Redesigning a minibinder against kinesin light chain from Rotaria sordida

Target, kinesin light chain (possibly one domain of it): MGEYSKALSSYERSLEIRKIALPPNHPDLAGSYNNIGSVYDNMDEYSKALSSYERSLEIRKIALPPNHPDFAQSYNNIGIVYNNMGEYSKALSSYERSLKIRKIALPSNHPDLATSYNNIGVVYYNMGEYSKALSFLEKAHEIDRKTLPPNHPHIAQSKRNIDNVKKKM
Starting binder, a 64-residue minibinder: LRPTTRDDDDGFGTLEAAFDRLERRFAEFTAIYEQAKRNGRSREVVEKILRLIGELAAVLAELR

Folding the sequences together gives this model.
């Protein structure tokens, strides 16, 4: 916990330096707010995490063209917070917006697509929707198997996630 | 079952990765300080930037 507070103060100092140097809607400010949001999420400060991620997204909406991959990052991170809060319908909505952007912006075997599928699968698992969870987790695993070396930790992790879902079914 | 963080640049990841990213920003922060000096920003602004850089460096040194 003390190290999360140090990370927070460090990212806040980084943000302050950037605010002196940059115009108010510069994309690097959005990156700073995203980093702060992630620290708050790890500290279980979900309201502050959402506030920081929403500030990041507001800047990105002004600074970036439509369907920029950074929008997908914002929606994915908001979805993680909603999942951690138990707000599963809102988590799904955020993850699906992220996935839609990633499908437009990235090749079909990109690891960020596997992340989106995994996170949607996890939300369905947490909702007790095990058949849907399995479907999405298998999509994530398929990308990992096709793109990573056979002994990569992500392959074992996605396999464990699938096995855990099957135990509930 | 918990969401898995994958190694993407937009995720928090681990604390170690977060601090590594912050350390890589010191070249950026030093450049901001030097540019403020070259551009004739007020003494107050230049000193504030340097103080913030120093405070950041102190926190990161504690973690090593």
């Amino acid at each position: 916990m003390g190290e999360y507070s140090k990370a927070l103060s460090s990212y806040e100092r980084s943000l302050e330096i950037r605010k002196i140097a940059l115009p108010p809607n510069h994309p690097d400010l959005a990156g700073s707010y995203n980093n702060i949001g992630s620290v708050y999420d790890n500290m279980d400060e979900y309201s502050k995490a959402l506030s920081s991620y929403e500030r990041s997204l507001e800047i990105r909406k002004i600074a970036l063209p439509p369907n920029h991959p950074d929008f997908a990052q914002s929606y994915n991170n908001i979805g993680i917070v909603y999942n951690n809060m138990g707000e599963y319908s809102k988590a799904l909505s955020s993850y699906e917006r992220s996935l839609k952007i990633r499908k437009i912006a990235l090749p079909s075997n990109h690891p960020d697509l596997a992340t989106s599928y995994n996170n949607i699968g996890v939300v369905y698992y947490n909702m007790g929707e095990y058949s849907k969870a399995l479907s999405f987790l298998e999509k994530a695993h398929e990308i990992d198997r096709k793109t990573l070396p056979p002994n990569h930790p992500h392959i074992a992790q996605s396999k464990r996630n699938i096995d855990n879902v099957k135990k509930k079914m | 079952l918990r969401p898995t963080t994958r190694d993407d640049d937009d995720g928090f990841g681990t604390l170690e990765a977060a601090f590594d990213r912050l350390e890589r920003r010191f070249a950026e922060f030093t450049a901001i300080y030097e540019q403020a000096k070259r551009n004739g920003r007020s003494r107050e602004v230049v000193e504030k930037i340097l103080r913030l850089i120093g405070e950041l460096a102190a926190v990161l040194a504690e973690l090593r």

Kinesin light chains help couple the kinesin motor to its cargo. The target site lay almost entirely on helices. The binder met it with an N-terminal loop followed by two helices. The loop ran past target Tyr125, Asn161, His154 and Asp144, then on towards Tyr4 and Val39. Helix 1 lay along target Tyr11, Ser14, Ile17 and Arg18, and helix 2 covered Lys6, Arg13, Ile17 and Ile20. The site therefore mixed greasy patches with charged and amide-bearing side chains.

All structures here were modelled, and whether a substitution strengthened, weakened or left binding unchanged was likewise judged by computation, not experiment. Each mutant was compared with the template, the best design so far, and replaced it only if it ranked better.

1. The p.Asp8His/p.Glu28Ser mutant, changed in the loop and helix 1, ranked worse than the template. Asp8 had sat near target Asp112, a like charge, while Glu28 had formed a salt bridge with target Arg18. Neither new side chain kept a steady contact, and helix 2 lost some packing on target Glu3 and Lys6. Loss of the Glu28 charge may have contributed.

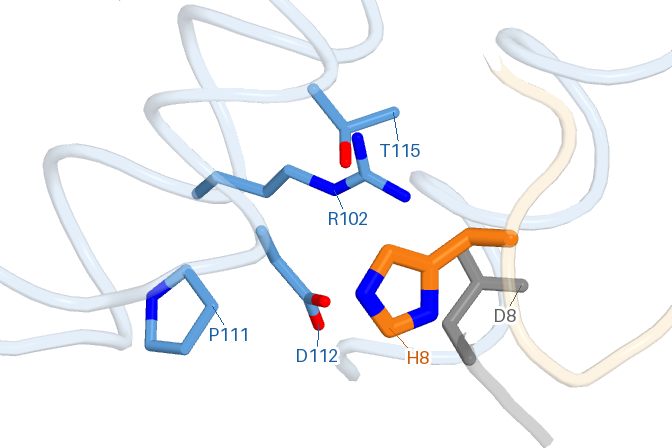
Close-up of p.Asp8His with target Arg102, Pro111, Asp112 and Thr115; the old side chain is gray, the new one orange and the target's residues blue. In every panel, a dashed line is a polar contact in that particular model; some don't hold up in repeat predictions, and the text doesn't count them.

2. The p.Glu28Gln/p.Ile49Glu mutant, altered in both helices, was predicted to be strongly deleterious. In the template, Glu28 paired with target Arg18 and Ile49 packed on target Ile20. The mutant's placement could not be modelled reliably, so its new contacts cannot be read. A plausible reason is that a charged glutamate suits the greasy surface of Ile20 poorly, but the two substitutions were not separated.

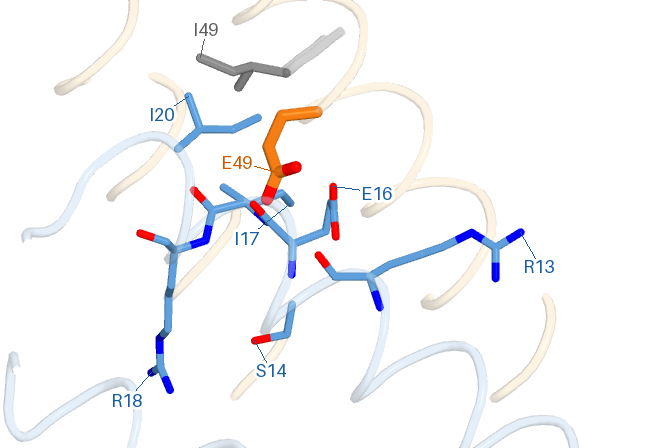
Close-up of p.Ile49Glu, laid onto the earlier design's pose, with target Arg13, Ser14, Glu16, Ile17, Arg18 and Ile20.

3. For p.Glu28Asp/p.Glu55Lys, again one substitution in each helix, predicted affinity decreased greatly. Glu55 had packed on target Arg13 and formed a salt bridge with it; Glu28 had paired with target Arg18. No dependable pose emerged for the mutant. Lysine at 55 would place positive charge near positive Arg13, a likely source of trouble, although the shorter Asp28 may also have mattered.

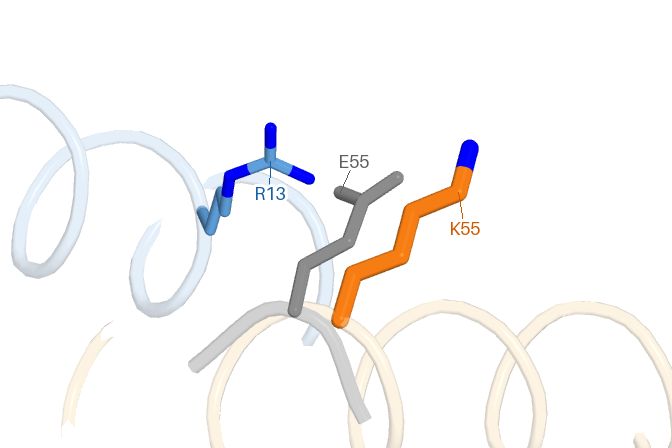
Close-up of p.Glu55Lys with target Arg13.

4. The p.Leu15Val/p.Leu22Phe mutant, with both changes in helix 1, was strongly disfavored by the calculation. Leu15 had packed on target Glu3 and Tyr4, and Leu22 on target Ser10 and Tyr11. The modelled pose was again too uncertain to show what replaced these contacts. One substitution removed bulk and the other added it, so a poorer fit is possible, but neither can be singled out.

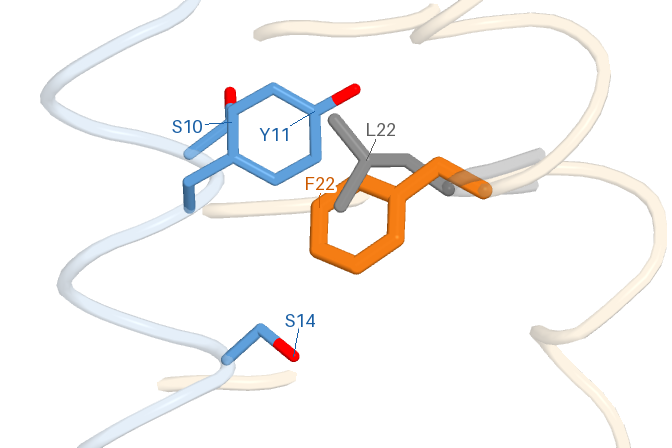
Close-up of p.Leu22Phe with target Ser10, Tyr11 and Ser14.

5. The p.Leu1Ser/p.Arg25Asp mutant, changed at the start of the loop and in helix 1, ranked better and became the template. Leu1 had packed on target Val122, Tyr125 and Asn161; Ser1 only grazed Tyr125 and Asn164. Arg25 had faced target Arg18, whereas Asp25 formed a salt bridge with it. Exchanging a like charge for an opposite one probably helped. Asp8 also gained a hydrogen bond to target Asn76.

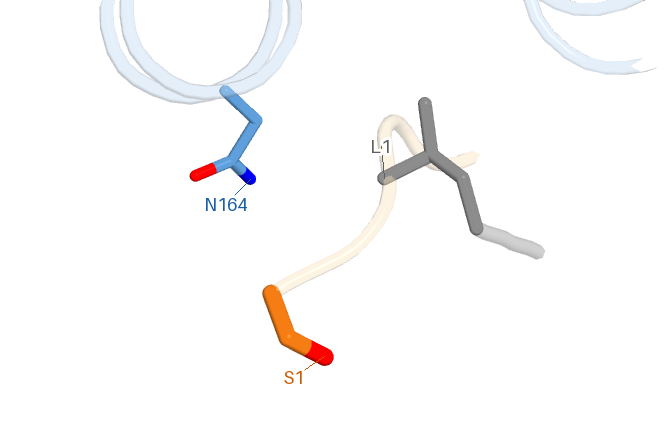
Close-up of p.Leu1Ser, with the old binder laid onto the new pose, and target Asn164.

6. The p.Pro3Arg/p.Asp8Trp mutant, with two loop substitutions, was predicted to be neutral. Pro3 had packed on target Tyr125, Asn161 and Asn164. Asp8 had hydrogen-bonded to target Asn76 and formed a salt bridge with target Arg102, despite lying near Asp112. Both replacements lacked steady contacts, and Thr4 lost its hydrogen bonds to target Gln157. The contacts do not explain why these losses carried no clear predicted cost.

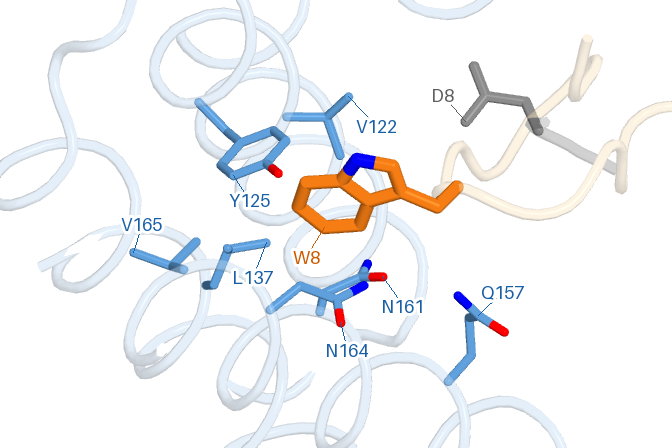
Close-up of p.Asp8Trp, with the old binder laid onto the new pose, and target Val122, Tyr125, Leu137, Gln157, Asn161, Asn164 and Val165.

7. The p.Arg6Lys/p.Asp8Glu mutant kept the charge at both loop positions, yet ranked worse. Glu8 reproduced the contacts of Asp8, including the salt bridge with target Arg102. Lys6 retained the salt bridge with target Asp144 but lost side-chain hydrogen bonds to Gln157 and to the backbone of His154. Arginine's greater capacity for hydrogen bonding may be what was missed, though the pair was tested together.

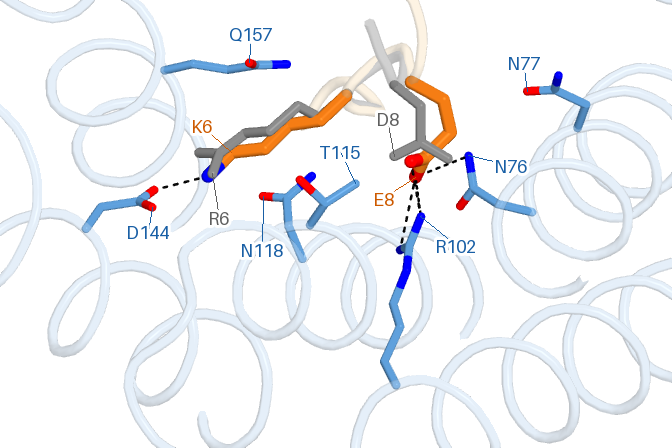
Close-up of p.Arg6Lys and p.Asp8Glu with target Asn76, Asn77, Arg102, Thr115, Asn118, Asp144 and Gln157.

8. The p.Phe12Ile/p.Leu56Phe mutant, changed in the loop and helix 2, showed a large decrease in predicted affinity. Phe12 had packed on target Tyr11, Asn35, Ser38 and Val39, with its backbone hydrogen-bonded to Asn42. Ile12 made only marginal contact with Tyr11, Asn35 and Ser38, while Phe56 still packed on target Ser10 and Arg13. The weakened contact at 12 is a likely contributor, but Leu52 and Phe19 also lost packing.

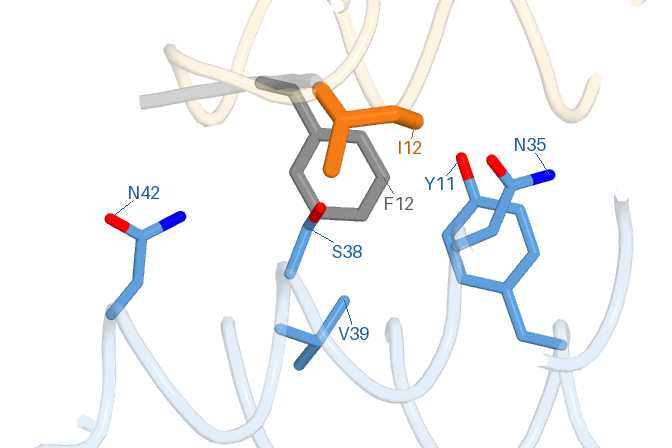
Close-up of p.Phe12Ile with target Tyr11, Asn35, Ser38, Val39 and Asn42.

9. The p.Arg2Tyr/p.Thr5Val/p.Arg6Asn mutant, with three loop substitutions, was predicted to be deleterious. Tyr2 kept its packing on target Tyr125 but lost a hydrogen bond to Asn126. Val5 added contact with target Ile80. Asn6 held on to hydrogen bonds with Asn119 and Gln157, but lost the salt bridge with target Asp144. Asparagine is shorter and uncharged, which may have counted against it.

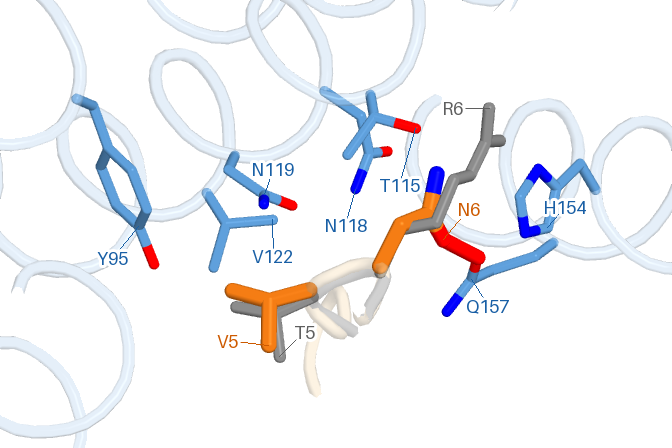
Close-up of p.Arg6Asn and p.Thr5Val with target Tyr95, Thr115, Asn118, Asn119, Val122, His154 and Gln157.

10. The p.Pro3Gln/p.Leu15Ile mutant, changed in the loop and helix 1, ranked worse. Gln3 packed on target Val122, Tyr125 and Asn161 and gained a hydrogen bond to the backbone of Asn161. Ile15 still packed on target Glu3 and Tyr4, as Leu15 had. Nearby, however, Arg2 lost its packing on Tyr125 and Thr4 its hydrogen bonds to Gln157. This loop disturbance may have outweighed the gain.

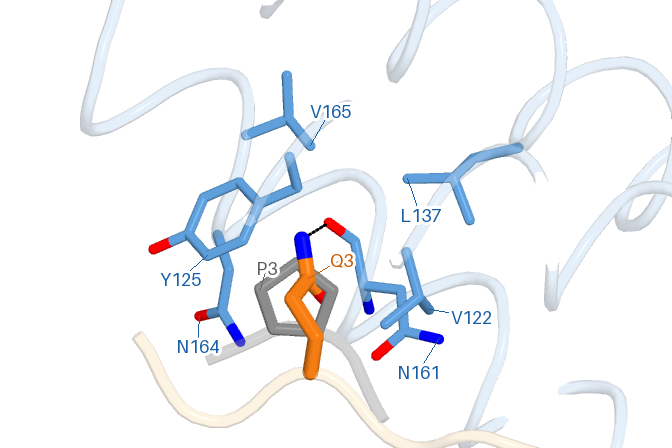
Close-up of p.Pro3Gln with target Val122, Tyr125, Leu137, Asn161, Asn164 and Val165.

11. The p.Asp7Ile/p.Asp25Glu/p.Phe29Tyr mutant, with one loop and two helix 1 substitutions, was favored by the calculation and became the template. Residue 7 touched the target only lightly before and after. Glu25 preserved the salt bridge with target Arg18. Tyr29 kept the packing of Phe29 on target Ser14 and Ile17 and added a hydrogen bond to Ser14. That polar contact may have helped, but credit cannot be divided among the three.

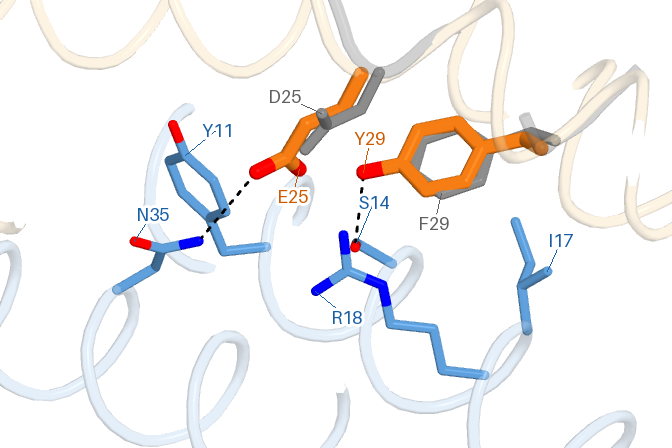
Close-up of p.Phe29Tyr and p.Asp25Glu with target Tyr11, Ser14, Ile17, Arg18 and Asn35.

12. With p.Tyr29Asp/p.Val59Leu, one substitution in each helix, predicted affinity increased, and both changes were carried forward in the new template. Asp29 kept the hydrogen bond to target Ser14 and the packing on Ile17, and added a salt bridge with target Arg18. Val59 had made slight contact; the larger Leu59 packed on target Ser9, Ser10 and Arg13. Added charge pairing and added bulk may each have contributed.

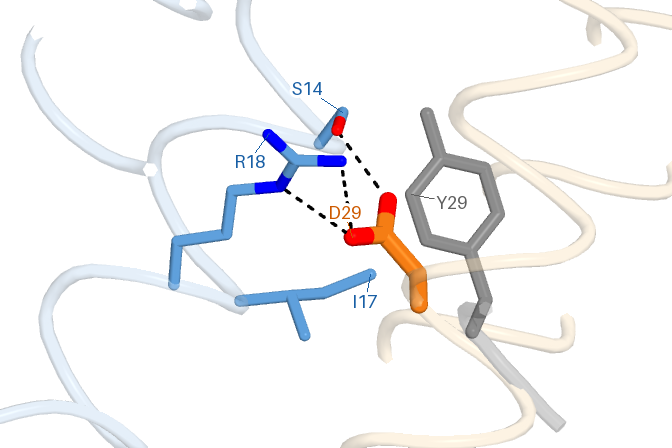
Close-up of p.Tyr29Asp with target Ser14, Ile17 and Arg18.

13. The p.Leu22Phe/p.Glu55Leu mutant, again spanning both helices, ranked far worse. Phe22 packed on target Ser10 and Tyr11 much as Leu22 had, with the backbone hydrogen bond to Tyr11 intact. Leu55 still packed on target Arg13 but could no longer form the salt bridge. Losing that charge pair is a reasonable partial explanation. In the loop, Asp10 also lost its salt bridge with target Arg60.

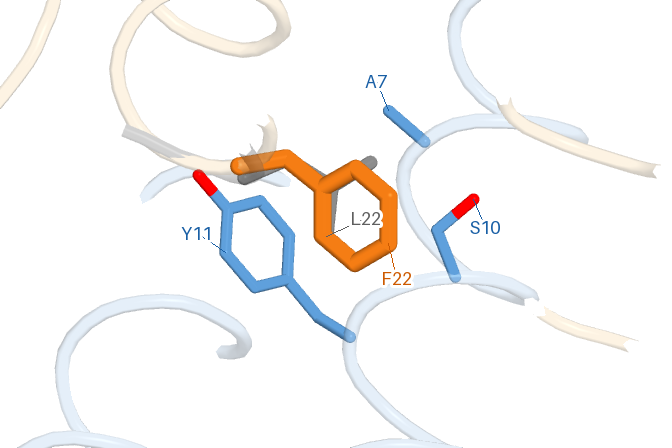
Close-up of p.Leu22Phe with target Ala7, Ser10 and Tyr11.

14. The p.Lys48Arg/p.Leu56Met mutant, with both substitutions in helix 2, ranked about level with the template. Arg48 packed on target Ile20 just as Lys48 had. Met56 kept its contacts with target Arg13 and Ser14 but gave up Ser10. Both replacements resemble the originals in character, which may be why little changed.

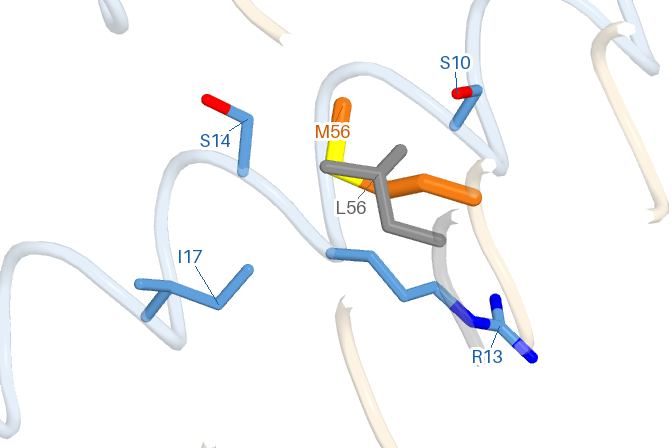
Close-up of p.Leu56Met with target Ser10, Arg13, Ser14 and Ile17.

15. The p.Ile7Glu/p.Phe12Leu mutant, with two loop substitutions, was predicted to be neutral. Glu7, like Ile7, touched the target only lightly. Leu12 lost contact with target Val39 but still packed on Tyr11, Asn35 and Ser38, and its backbone hydrogen-bonded to Tyr4 as well as Asn42. The retained packing may have compensated for the lost aromatic ring.

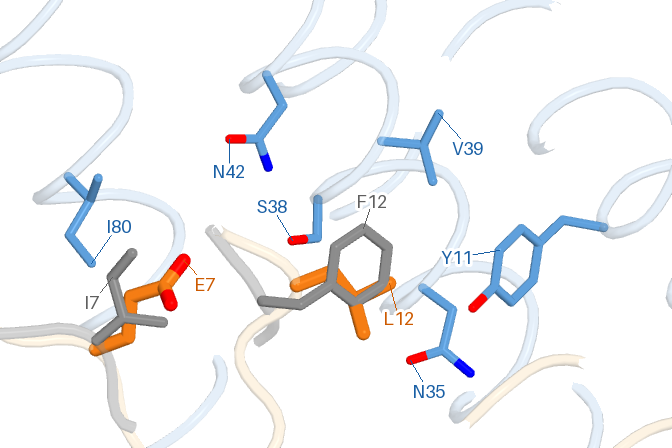
Close-up of p.Phe12Leu and p.Ile7Glu with target Tyr11, Asn35, Ser38, Val39, Asn42 and Ile80.

16. The p.Thr14Asp/p.Leu52Lys mutant, changed at the end of the loop and in helix 2, showed no clear change in predicted affinity. Asp14 lost the backbone hydrogen bond to target Tyr4. Leu52 had packed on target Arg13, Glu16 and Ile17; Lys52 packed on Ile17 and Ile20 and formed a salt bridge with Glu16. That new charge pair may have offset the losses.

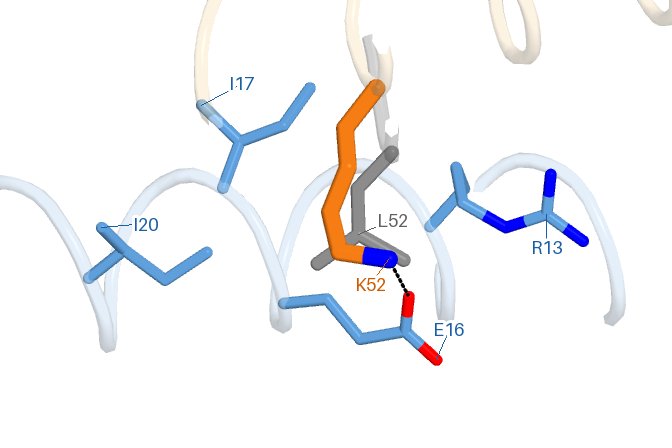
Close-up of p.Leu52Lys with target Arg13, Glu16, Ile17 and Ile20.

17. The p.Ser1Thr/p.Arg21Val mutant, changed in the loop and helix 1, ranked about the same as the template. Thr1 kept a hydrogen bond to target Asn164. Arg21 had packed on target Tyr11 and Asn35 and hydrogen-bonded to Asn35; Val21 packed only on Tyr11. Glu25 also lost its salt bridge with target Arg18. The contacts give no clear reason why this was tolerated.

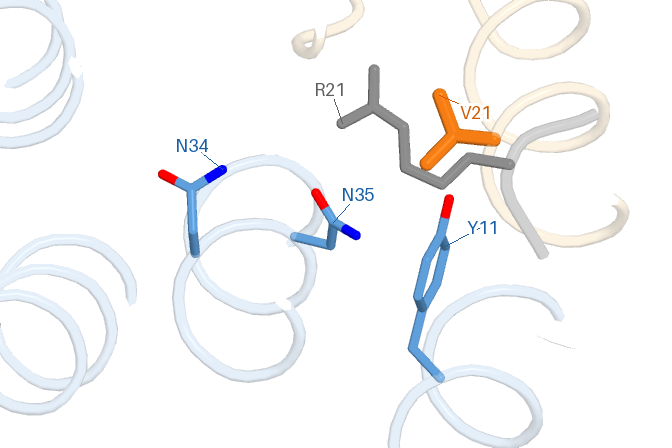
Close-up of p.Arg21Val with target Tyr11, Asn34 and Asn35.

18. The p.Arg2Ser/p.Lys48Arg mutant, altered in the loop and helix 2, was also predicted to be neutral. Ser2 retained the packing on target Tyr125 and the backbone hydrogen bond to Asn164, and Arg48 still packed on target Ile20. The modelled contacts of residue 2 thus depended little on its long, charged side chain, a likely reason for the small effect.

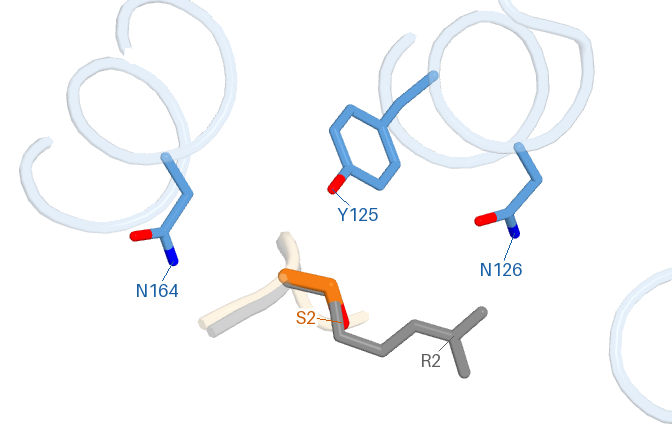
Close-up of p.Arg2Ser with target Tyr125, Asn126 and Asn164.

The best design overall was the mutant from paragraph 12. Relative to the start it carried p.Leu1Ser/p.Asp7Ile/p.Arg25Glu/p.Phe29Asp/p.Val59Leu, and it was predicted to bind far better.

Final binder: SRPTTRIDDDGFGTLEAAFDRLEREFAEDTAIYEQAKRNGRSREVVEKILRLIGELAALLAELR

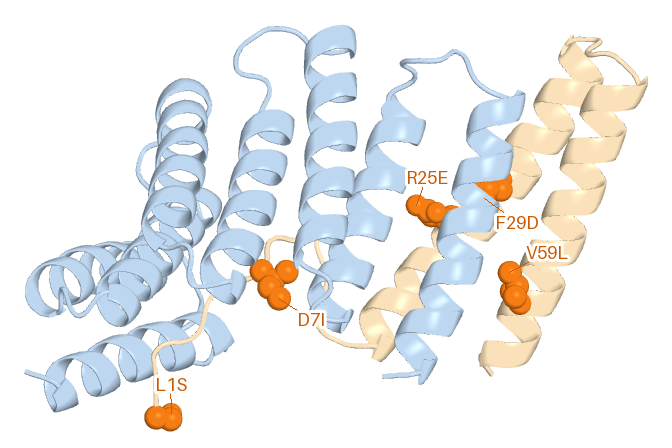
The whole final complex, with the target pale blue, the binder pale orange and the side chains that differ from the start shown as orange spheres.

What the predictions favor is a binder that answers this target's charges while keeping its greasy contacts filled. Around target Arg18, acidic side chains at binder positions 25 and 29 accompanied every gain, and Glu28 joined them in the final model. Replacing Glu28 never ranked well, though always alongside another change. Glu55, opposite target Arg13, also looks worth keeping: both lysine and leucine there came with large predicted losses, again in combinations.

In the loop, Arg6 is the preferred anchor for target Asp144, His154 and Gln157; lysine and asparagine both appeared in worse-ranked mutants. Position 12 wants a large hydrophobic side chain against target Tyr11, Asn35 and Ser38. Leucine was tolerated there, whereas isoleucine appeared in a much worse pair. In helix 2, leucine at 59 fits beside target Ser10 and Arg13, and Ile49 suits Ile20 better than an acidic residue is likely to.

Leu22 is best left alone, since phenylalanine featured in two large losses, neither of which isolated it. Positions 1, 2, 7 and 48 look more permissive, as do 21 and 52 in the single replacements tried. Above all, the predictions advise against placing positive charge beside target Arg13 or Arg18, or giving up an existing salt bridge without a replacement.